# Nanobody substitutions against a hypervirulence associated protein TUDOR domain-containing protein from leotiomyceta

Target sequence: MSASANTQSNTVVFSKEGDRPYVTPYVHKPTFRVGDPVYLLNSDGSREGPYEIASLPSAGKCTLSSGSGQPIRNGDEIGTDWVESA

Starting nanobody (both chains numbered sequentially, without an antibody scheme): QVQLVETGGGLVQTGGSLRLSCKASGRTSSILAMGWFRQAPGKERDFVAKILLVIGRTTYADSVKGRFTISRDNASNMVYLLMNNLKPEDTAVYYCAAGVEPYSPFYEEEDYDYWGQGTQVTVSS

Computed backbone of the complex, before any changes:
């Protein structure tokens, strides 16, 4: 079973220093946008949600809200590897 | 607590392969992710790869994608880094790291709580 589902989507792009990626469906997982529906993946493999991306404060981090706007986990920043598109 | 021990480093020719191993022992049930970093002489310690242990999701630095593979053996508390098509710029001390913080991005050194002593990888031309 491939755990790199985000990474493997098809083409792996190896960046060169200073060069643009030469193709990019940059296989590193798709970028999330505010409002995107997601599930939160728990450490035991279970999923919570669906929720929405509420903010993207920095690369690799997000915050989540419920459909009613309630902050999930008190609005704590969550690594984006812990979410998947709904 | 958690102890991490790396093995598998050594000297290899350009284009060669090595597999690094990291054995976790102690209170390993708290570990949510394991990863590899490397530090070349005179440089900062850089992220190489990580795996979220139960989910199995992997992430790689761009410089190693397609050449390196991180994997885990659930039965043995082992994490591996298979390094193919090695280049002189891969020469570094490689460190295994383990993190316990839920929902951490596990991207920066500061995201990881436990570290091994490192194993030297030298790639000669």
């Amino acid at each position: 079973m491939s755990a790199s589902a985000n990474t493997q989507s098809n083409t792996v792009v190896f960046s060169k220093e200073g060069d643009r990626p030469y193709v990019t469906p940059y296989v590193h997982k798709p970028t999330f946008r505010v409002g995107d529906p997601v599930y939160l993946l728990n450490s035991d493999g279970s999923r919570e949600g669906p929720y929405e991306i509420a903010s993207l404060p920095s690369a690799g981090k997000c915050t989540l809200s419920s459909g009613s706007g309630q902050p999930i986990r008190n609005g704590d920043e969550i690594g984006t590897d812990w979410v998947e598109s709904a | 607590q958690v102890q991490l021990v790396e093995t598998g480093g050594g000297l290899v020719q350009t284009g060669g392969s090595l597999r690094l191993s990291c054995k976790a022992s102690g209170r390993t049930s708290s570990i949510l992710a394991m990863g590899w970093f490397r530090q070349a002489p005179g440089k900062e310690r850089d992220f190489v790869a990580k795996i979220l242990l139960v989910i199995g999701r992997t992430t790689y630095a761009d410089s190693v994608k397609g050449r390196f593979t991180i994997s885990r053996d659930n039965a043995s508390n082992m994490v591996y880094l298979l390094m193919n098509n090695l280049k002189p710029e891969d020469t570094a001390v490689y460190y295994c790291a383990a993190g316990v913080e839920p929902y951490s991005p596990f991207y920066e050194e500061e995201d990881y709580d436990y570290w091994g002593q490192g194993t030297q990888v030298t790639v000669s031309s």

All structures and binding effects described here are computed, and none is measured experimentally.

## The CDR3 and CDR2 loops

In round 1, the binder substitution Pro105Ser ranks about level with the starting design, which remains the baseline. This CDR3 proline rests against target Lys61 and Gly79, whereas serine reaches only Lys61. The binder moves, and its Phe106 leaves target Trp82. These contacts appear dispensable here.

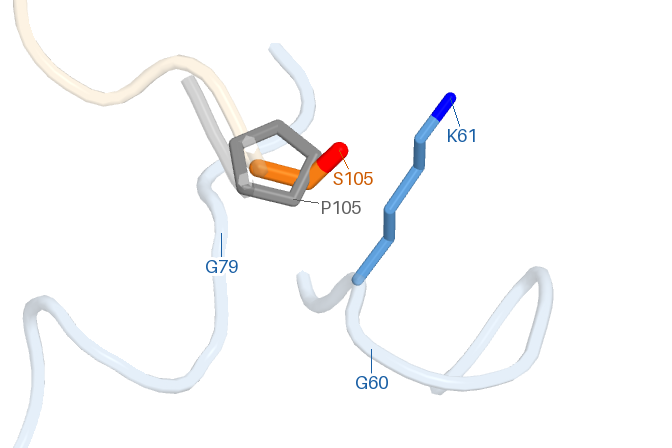
Pro105Ser beside target Gly60, Lys61 and Gly79, with the old side chain gray, the new one orange and target residues blue. Here and below, any dashes link polar atoms that lie close in one sampled model; some don't hold up in repeat predictions, and the text doesn't count them.

Round 2 tests Ser104Gln, which is predicted to bind more weakly. Both residues make a backbone hydrogen bond with target Trp82, so the longer side chain adds no contact. The binder repositions, but the contacts do not explain the decline.

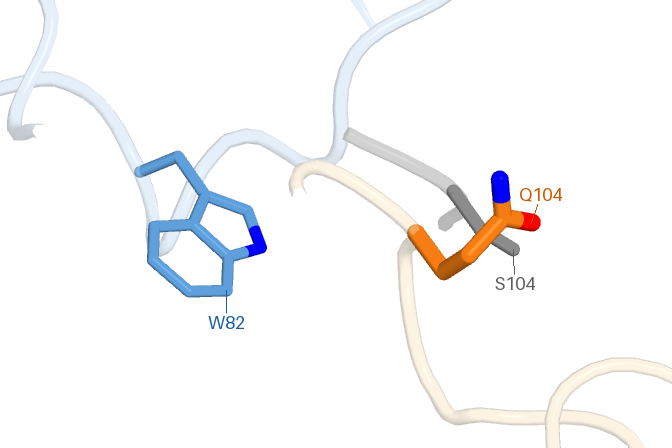
Ser104Gln with target Trp82.

Leu52Tyr and Arg57Tyr, combined in CDR2 for round 3, rank worse. Tyr52 retains leucine's contacts with target Asp81 and Trp82 and adds a hydrogen bond to Asp81. Tyr57 lies against target Leu41, giving up arginine's packing with Asp81 and its hydrogen bonds to the backbone of target Asp81 and Val83. In the altered pose, binder Thr59 also loses Asp81 and binder Phe106 loses Trp82. The broken hydrogen bonds may outweigh the gains, although the two substitutions cannot be separated.

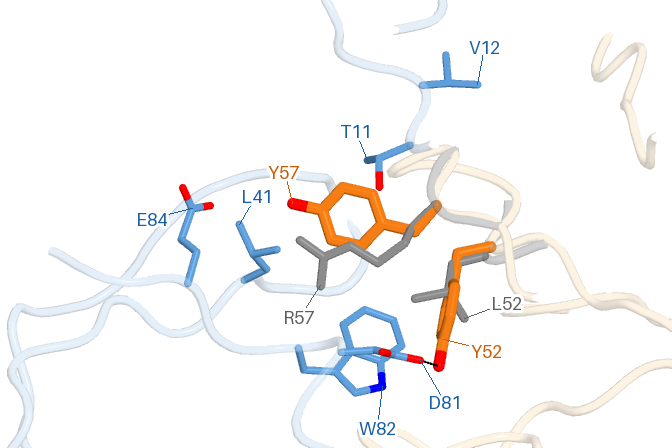
Leu52Tyr and Arg57Tyr near target Leu41, Asp81, Trp82 and Glu84, with the old binder overlaid on the new pose.

With Ser104Asn in round 4, the design ranks far worse. Serine's backbone hydrogen bond with target Trp82 has no counterpart to examine, because the variant cannot be placed reliably on the target. Asparagine might disturb the loop's conformation, but the cause is unresolved.

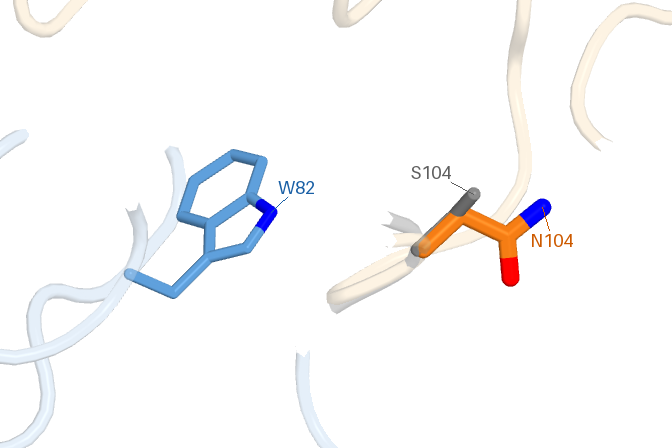
Ser104Asn with target Trp82.

Round 5 pairs Thr59Arg in CDR2 with Tyr103Asp in CDR3, and predicted binding weakens. Arg59 replaces threonine's hydrogen bond to target Asp81 with packing and a salt bridge. Tyr103 lies among target Leu40, Arg73, Ile78 and Trp82 and hydrogen bonds to Asn42. Aspartate keeps the Ile78 contact and a backbone-to-backbone hydrogen bond with target Gly79, and pairs with Arg73, but loses Leu40, Trp82 and Asn42. As the binder shifts, its Tyr107 gains a hydrogen bond to Asp81 and its Ile55 leaves target Leu41. The new charge pairs evidently do not offset the losses.

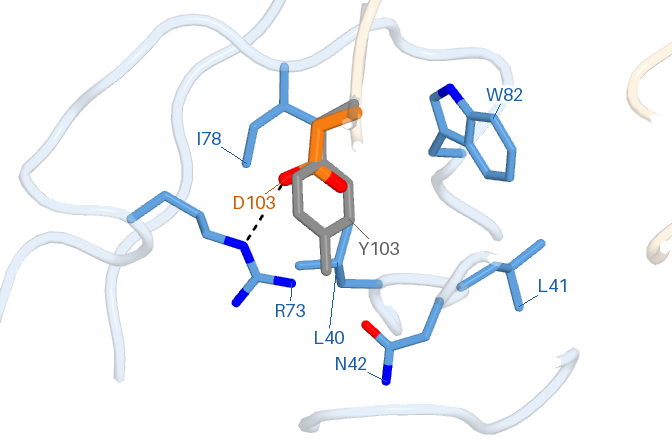
Tyr103Asp among target Leu40, Asn42, Arg73, Ile78 and Trp82.

## Target Asp81 and Ser43

Lys50Arg, in round 6, is predicted to bind more tightly and becomes the baseline. The CDR2 lysine already forms a salt bridge with target Asp81, and arginine preserves it while also packing against that residue. Its broad, flat guanidinium group probably meets the carboxylate more fully than lysine's amine does. The gain comes despite a change of pose that separates binder Phe106 from target Trp82.

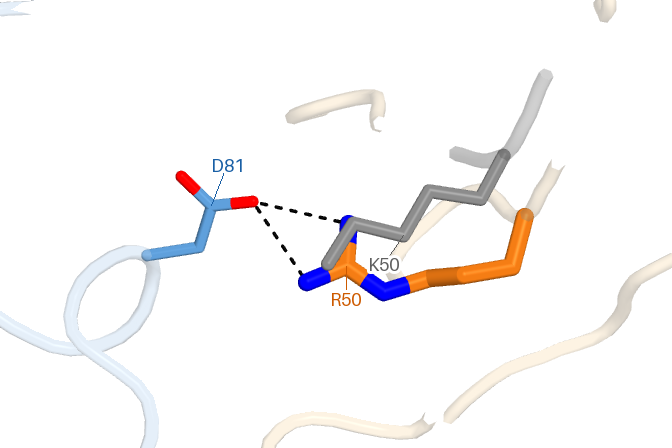
Lys50Arg with target Asp81.

Round 7 changes the same position again with Arg50His, which ranks worse. Histidine, shorter and mostly uncharged, offers target Asp81 a hydrogen bond in place of the salt bridge and packing. The repositioned binder brings its Arg57 against target Leu41 and its Lys65 against target Tyr26, apparently without compensating for the missing charge.

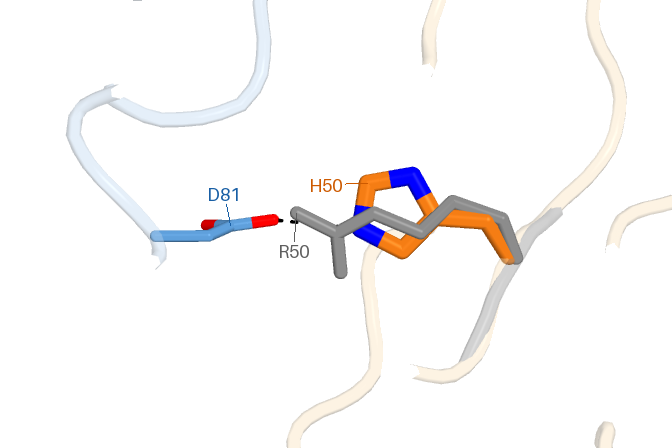
Arg50His with target Asp81, with the old binder overlaid on the new pose.

In round 8, the CDR1 substitution Leu32Met gives weaker predicted binding. Leucine only grazes target Ser43, while methionine settles against it, and binder Tyr103 gains packing with target Asn42. These added contacts do not account for the result, though methionine's flexibility may carry a cost.

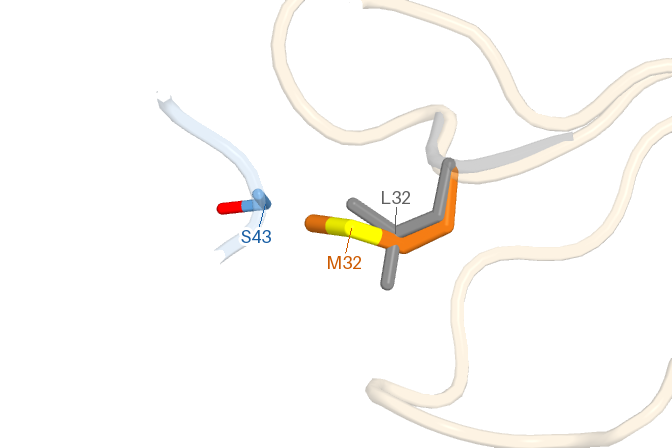
Leu32Met with target Ser43, with the old binder overlaid on the new pose.

Round 9 combines Arg50Lys with Tyr107Glu in CDR3 and ranks worse. Lysine keeps the salt bridge to target Asp81 without arginine's packing, and binder Phe106 regains target Trp82. Glu107 exchanges tyrosine's contact with target Gly60 for a salt bridge to target Lys29, but puts a negative charge near Asp81. Repulsion is plausible, yet the reversal of round 6 could explain the decline by itself.

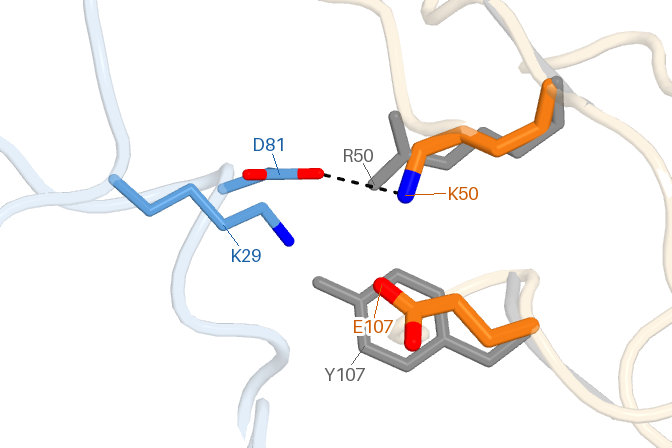
Arg50Lys and Tyr107Glu with target Lys29 and Asp81, with the old binder overlaid on the new pose.

## The target surface around Gly79

Pro105Lys is predicted to bind more weakly in round 10. Lysine loses proline's contact with target Gly79, stays against Lys61, and adds packing with Gly60 and a hydrogen bond to the Ala59 backbone. The binder shifts and its Tyr107 leaves Gly60. Since serine also gives up Gly79 with little effect, the likelier problem is a long, positive side chain beside target Lys61.

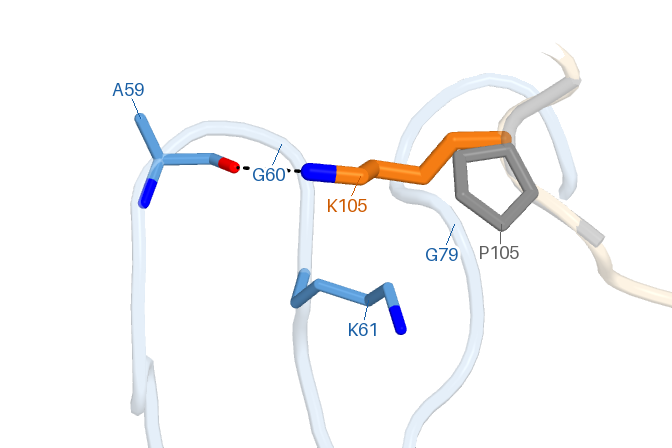
Pro105Lys near target Ala59, Gly60, Lys61 and Gly79, with the old binder overlaid on the new pose.

In round 11, Tyr103Ile ranks far worse than the baseline. Isoleucine still contacts target Arg73 and Ile78 and keeps the backbone bond with Gly79, but no longer reaches Leu40, Trp82 or Asn42. In the new pose, binder Leu32 meets target Ser43, binder Tyr107 hydrogen bonds to the target Gly60 backbone, and binder Ile55 loses target Leu41. Hydrophobicity alone seems insufficient at a site that a broad ring can span.

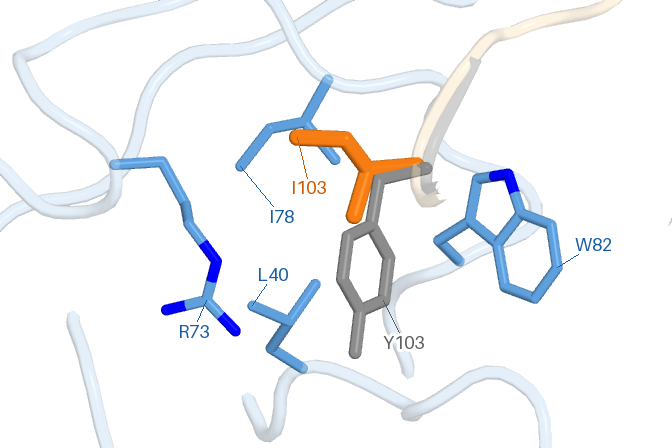
Tyr103Ile among target Leu40, Arg73, Ile78 and Trp82, with the old binder overlaid on the new pose.

Round 12 introduces Tyr103Asp alone, and it ranks worse. As in round 5, aspartate retains target Ile78 and Gly79 but loses Leu40, Trp82 and Asn42, while the shifted binder brings its Leu32 against target Ser43. A salt bridge with target Arg73 may explain why aspartate costs less than isoleucine, although it does not replace the ring.

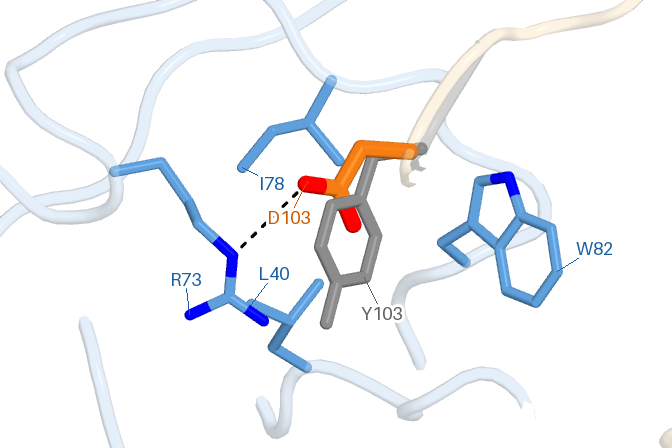
Tyr103Asp among target Leu40, Arg73, Ile78 and Trp82, with the old binder overlaid on the new pose.

## CDR2 along target Asp81 to Glu84

Predicted binding is much weaker with Arg57Ser in round 13. In this baseline, arginine lies against target Asp81, hydrogen bonds to the backbone of Asp81 and Val83, and forms a salt bridge with Glu84. Serine manages a hydrogen bond to Asp81 and a contact with target Thr7. The binder moves and its Leu52 loses Asp81. Arginine's reach and multiple hydrogen bond donors probably secure this edge of the interface.

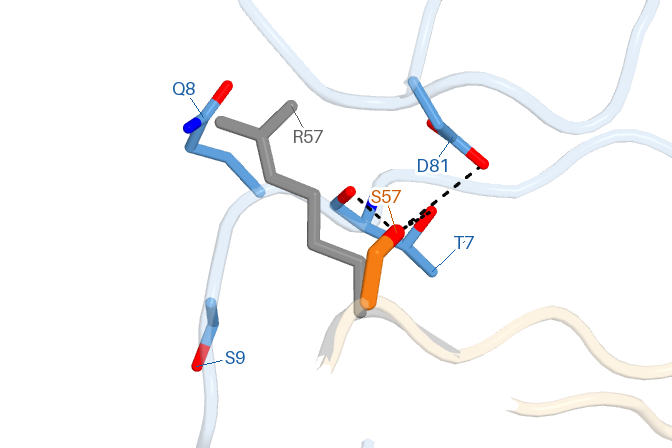
Arg57Ser near target Thr7, Gln8, Ser9 and Asp81, with the old binder overlaid on the new pose.

Leu52Gly, in round 14, ranks far worse. Glycine removes the side chain that covers target Asp81 and Trp82, and no dependable arrangement of the complex emerges. A gap in the packing or a looser CDR2 could be responsible.

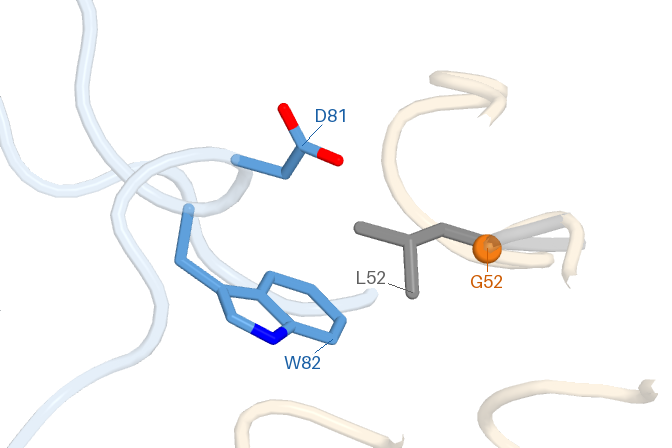
Leu52Gly with target Asp81 and Trp82, with the variant overlaid on the earlier design's pose.

Round 15 makes the substitution Arg50Thr, for which weaker binding is predicted. Arginine's salt bridge and packing with target Asp81 disappear, and threonine makes no persistent contact with the target. Together with histidine, this suggests that the position needs both length and positive charge.

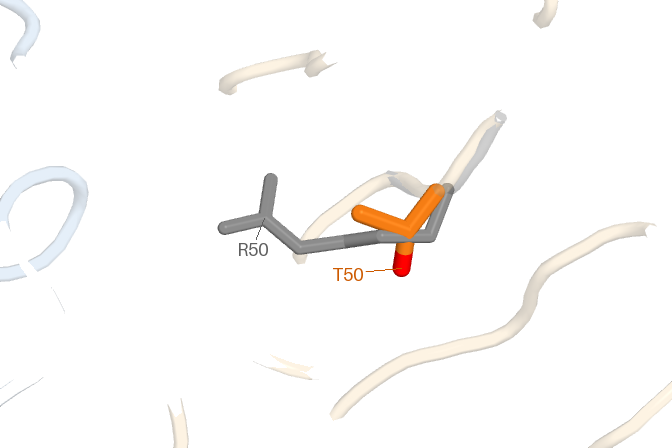
Arg50Thr with the old binder overlaid on the new pose and no target residue close enough to draw.

## Side chains around target Trp82

In round 16, Tyr103Phe ranks better and joins Arg50 in the baseline. Phenylalanine preserves the contacts with target Leu40, Arg73, Ile78 and Trp82 and the backbone bond with Gly79. Removing the hydroxyl forfeits the hydrogen bond to target Asn42, while binder Leu32 closes on target Ser43. The ring therefore appears to be what matters, and the hydroxyl may not repay the cost of shedding water in this largely nonpolar site.

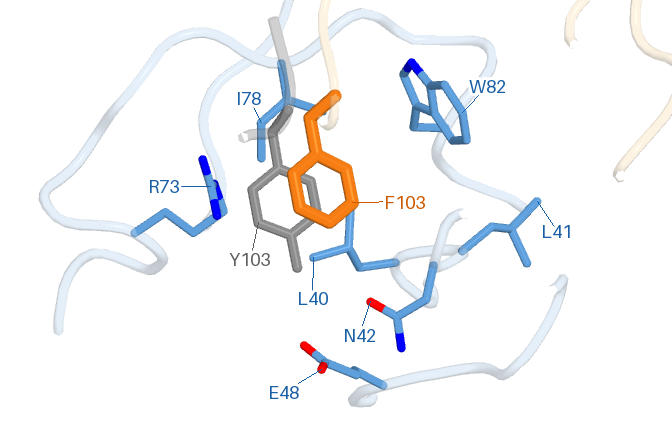
Tyr103Phe among target Leu40, Asn42, Arg73, Ile78 and Trp82.

Round 17 combines Leu32Ile with Val100Thr, a pair predicted to bind more tightly, and both are carried forward. With the binder reseated, Ile32 keeps leucine's contact with target Ser43 and also reaches Trp82. Neither valine nor threonine at CDR3 position 100 contacts the target consistently. Added packing around the tryptophan is a plausible explanation, but threonine could act through the loop's shape, and neither substitution is tested alone.

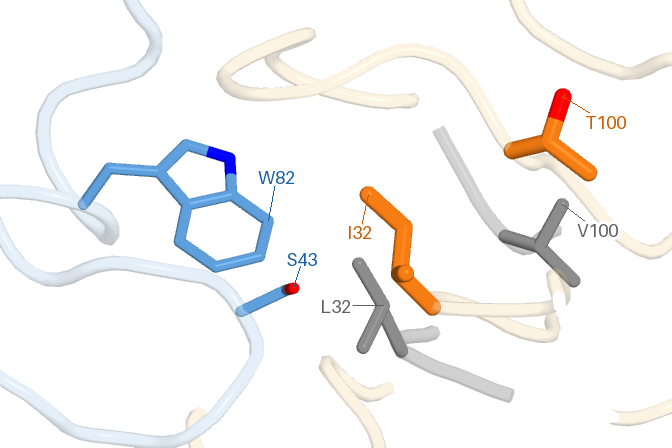
Leu32Ile and Val100Thr, with target Ser43 and Trp82.

Ile32Val and Ser104Phe, in round 18, leave the ranking essentially unchanged, and the baseline stands. Valine maintains the contacts with target Ser43 and Trp82, and Phe104 retains the backbone hydrogen bond with Trp82. The pose changes, and binder Tyr107 leaves target Gly60. Opposing effects could cancel, but tolerance of phenylalanine here argues against size alone explaining the glutamine and asparagine results.

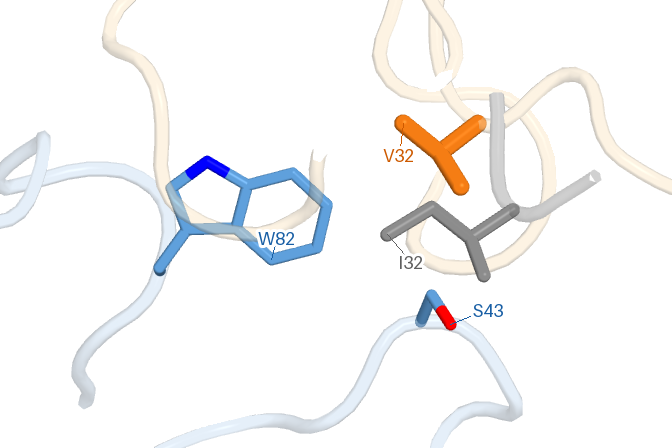
Ile32Val with target Ser43 and Trp82.

Round 19 tests Leu52Arg, which ranks far worse. Leucine's fit against target Asp81 and Trp82 gives way to a complex too uncertain to interpret. Despite the nearby aspartate, a long cation may suit this spot poorly, given the tryptophan and the binder's existing Arg50 and Arg57.

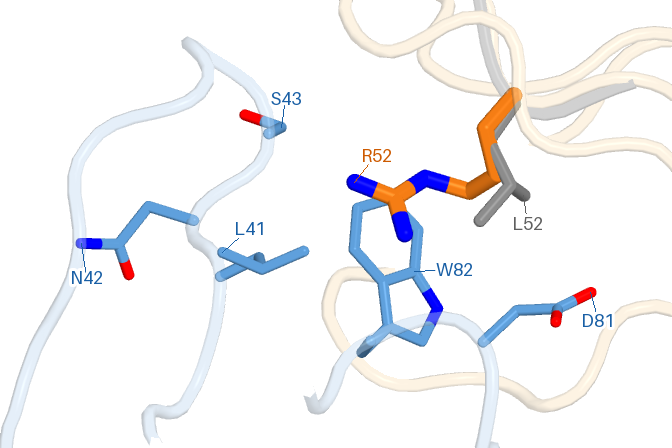
Leu52Arg near target Leu41, Ser43, Asp81 and Trp82, with the variant overlaid on the earlier design's pose.

## The resulting interface

The best design is that of round 17, carrying Leu32Ile, Lys50Arg, Val100Thr and Tyr103Phe. It ranks far better than the starting nanobody, and its interface is predicted with confidence.

Final sequence: QVQLVETGGGLVQTGGSLRLSCKASGRTSSIIAMGWFRQAPGKERDFVARILLVIGRTTYADSVKGRFTISRDNASNMVYLLMNNLKPEDTAVYYCAAGTEPFSPFYEEEDYDYWGQGTQVTVSS

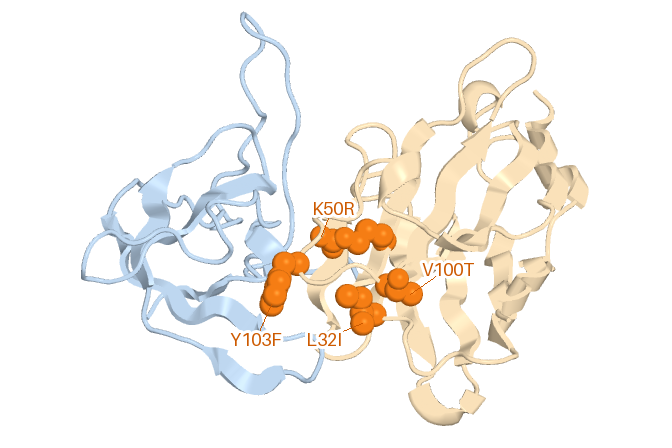
The whole final complex, with the target pale blue, the binder pale orange and side chains that differ from the start as orange spheres.

The predictions favor a binder centered on target Asp81 and Trp82. Asp81 is best served by arginine at binder position 50, alongside a hydrogen bond from Thr59 and an Arg57 that engages the target backbone. Trp82 favors nonpolar neighbors: leucine at 52, phenylalanine at 103 spanning target Leu40, Arg73 and Ile78, and possibly a beta-branched residue at 32. Binder Val54, Ile55 and Phe106 add packing but are untested, and CDR3 maintains backbone hydrogen bonds with target Gly79 and Trp82.

The same predictions disfavor short or neutral residues at binder positions 50 and 57, glycine or arginine at 52, and loss of the aromatic ring at 103. Methionine at 32, asparagine or glutamine at 104, and lysine at 105 are also unfavorable. New salt bridges tend not to compensate when they come at the expense of existing packing.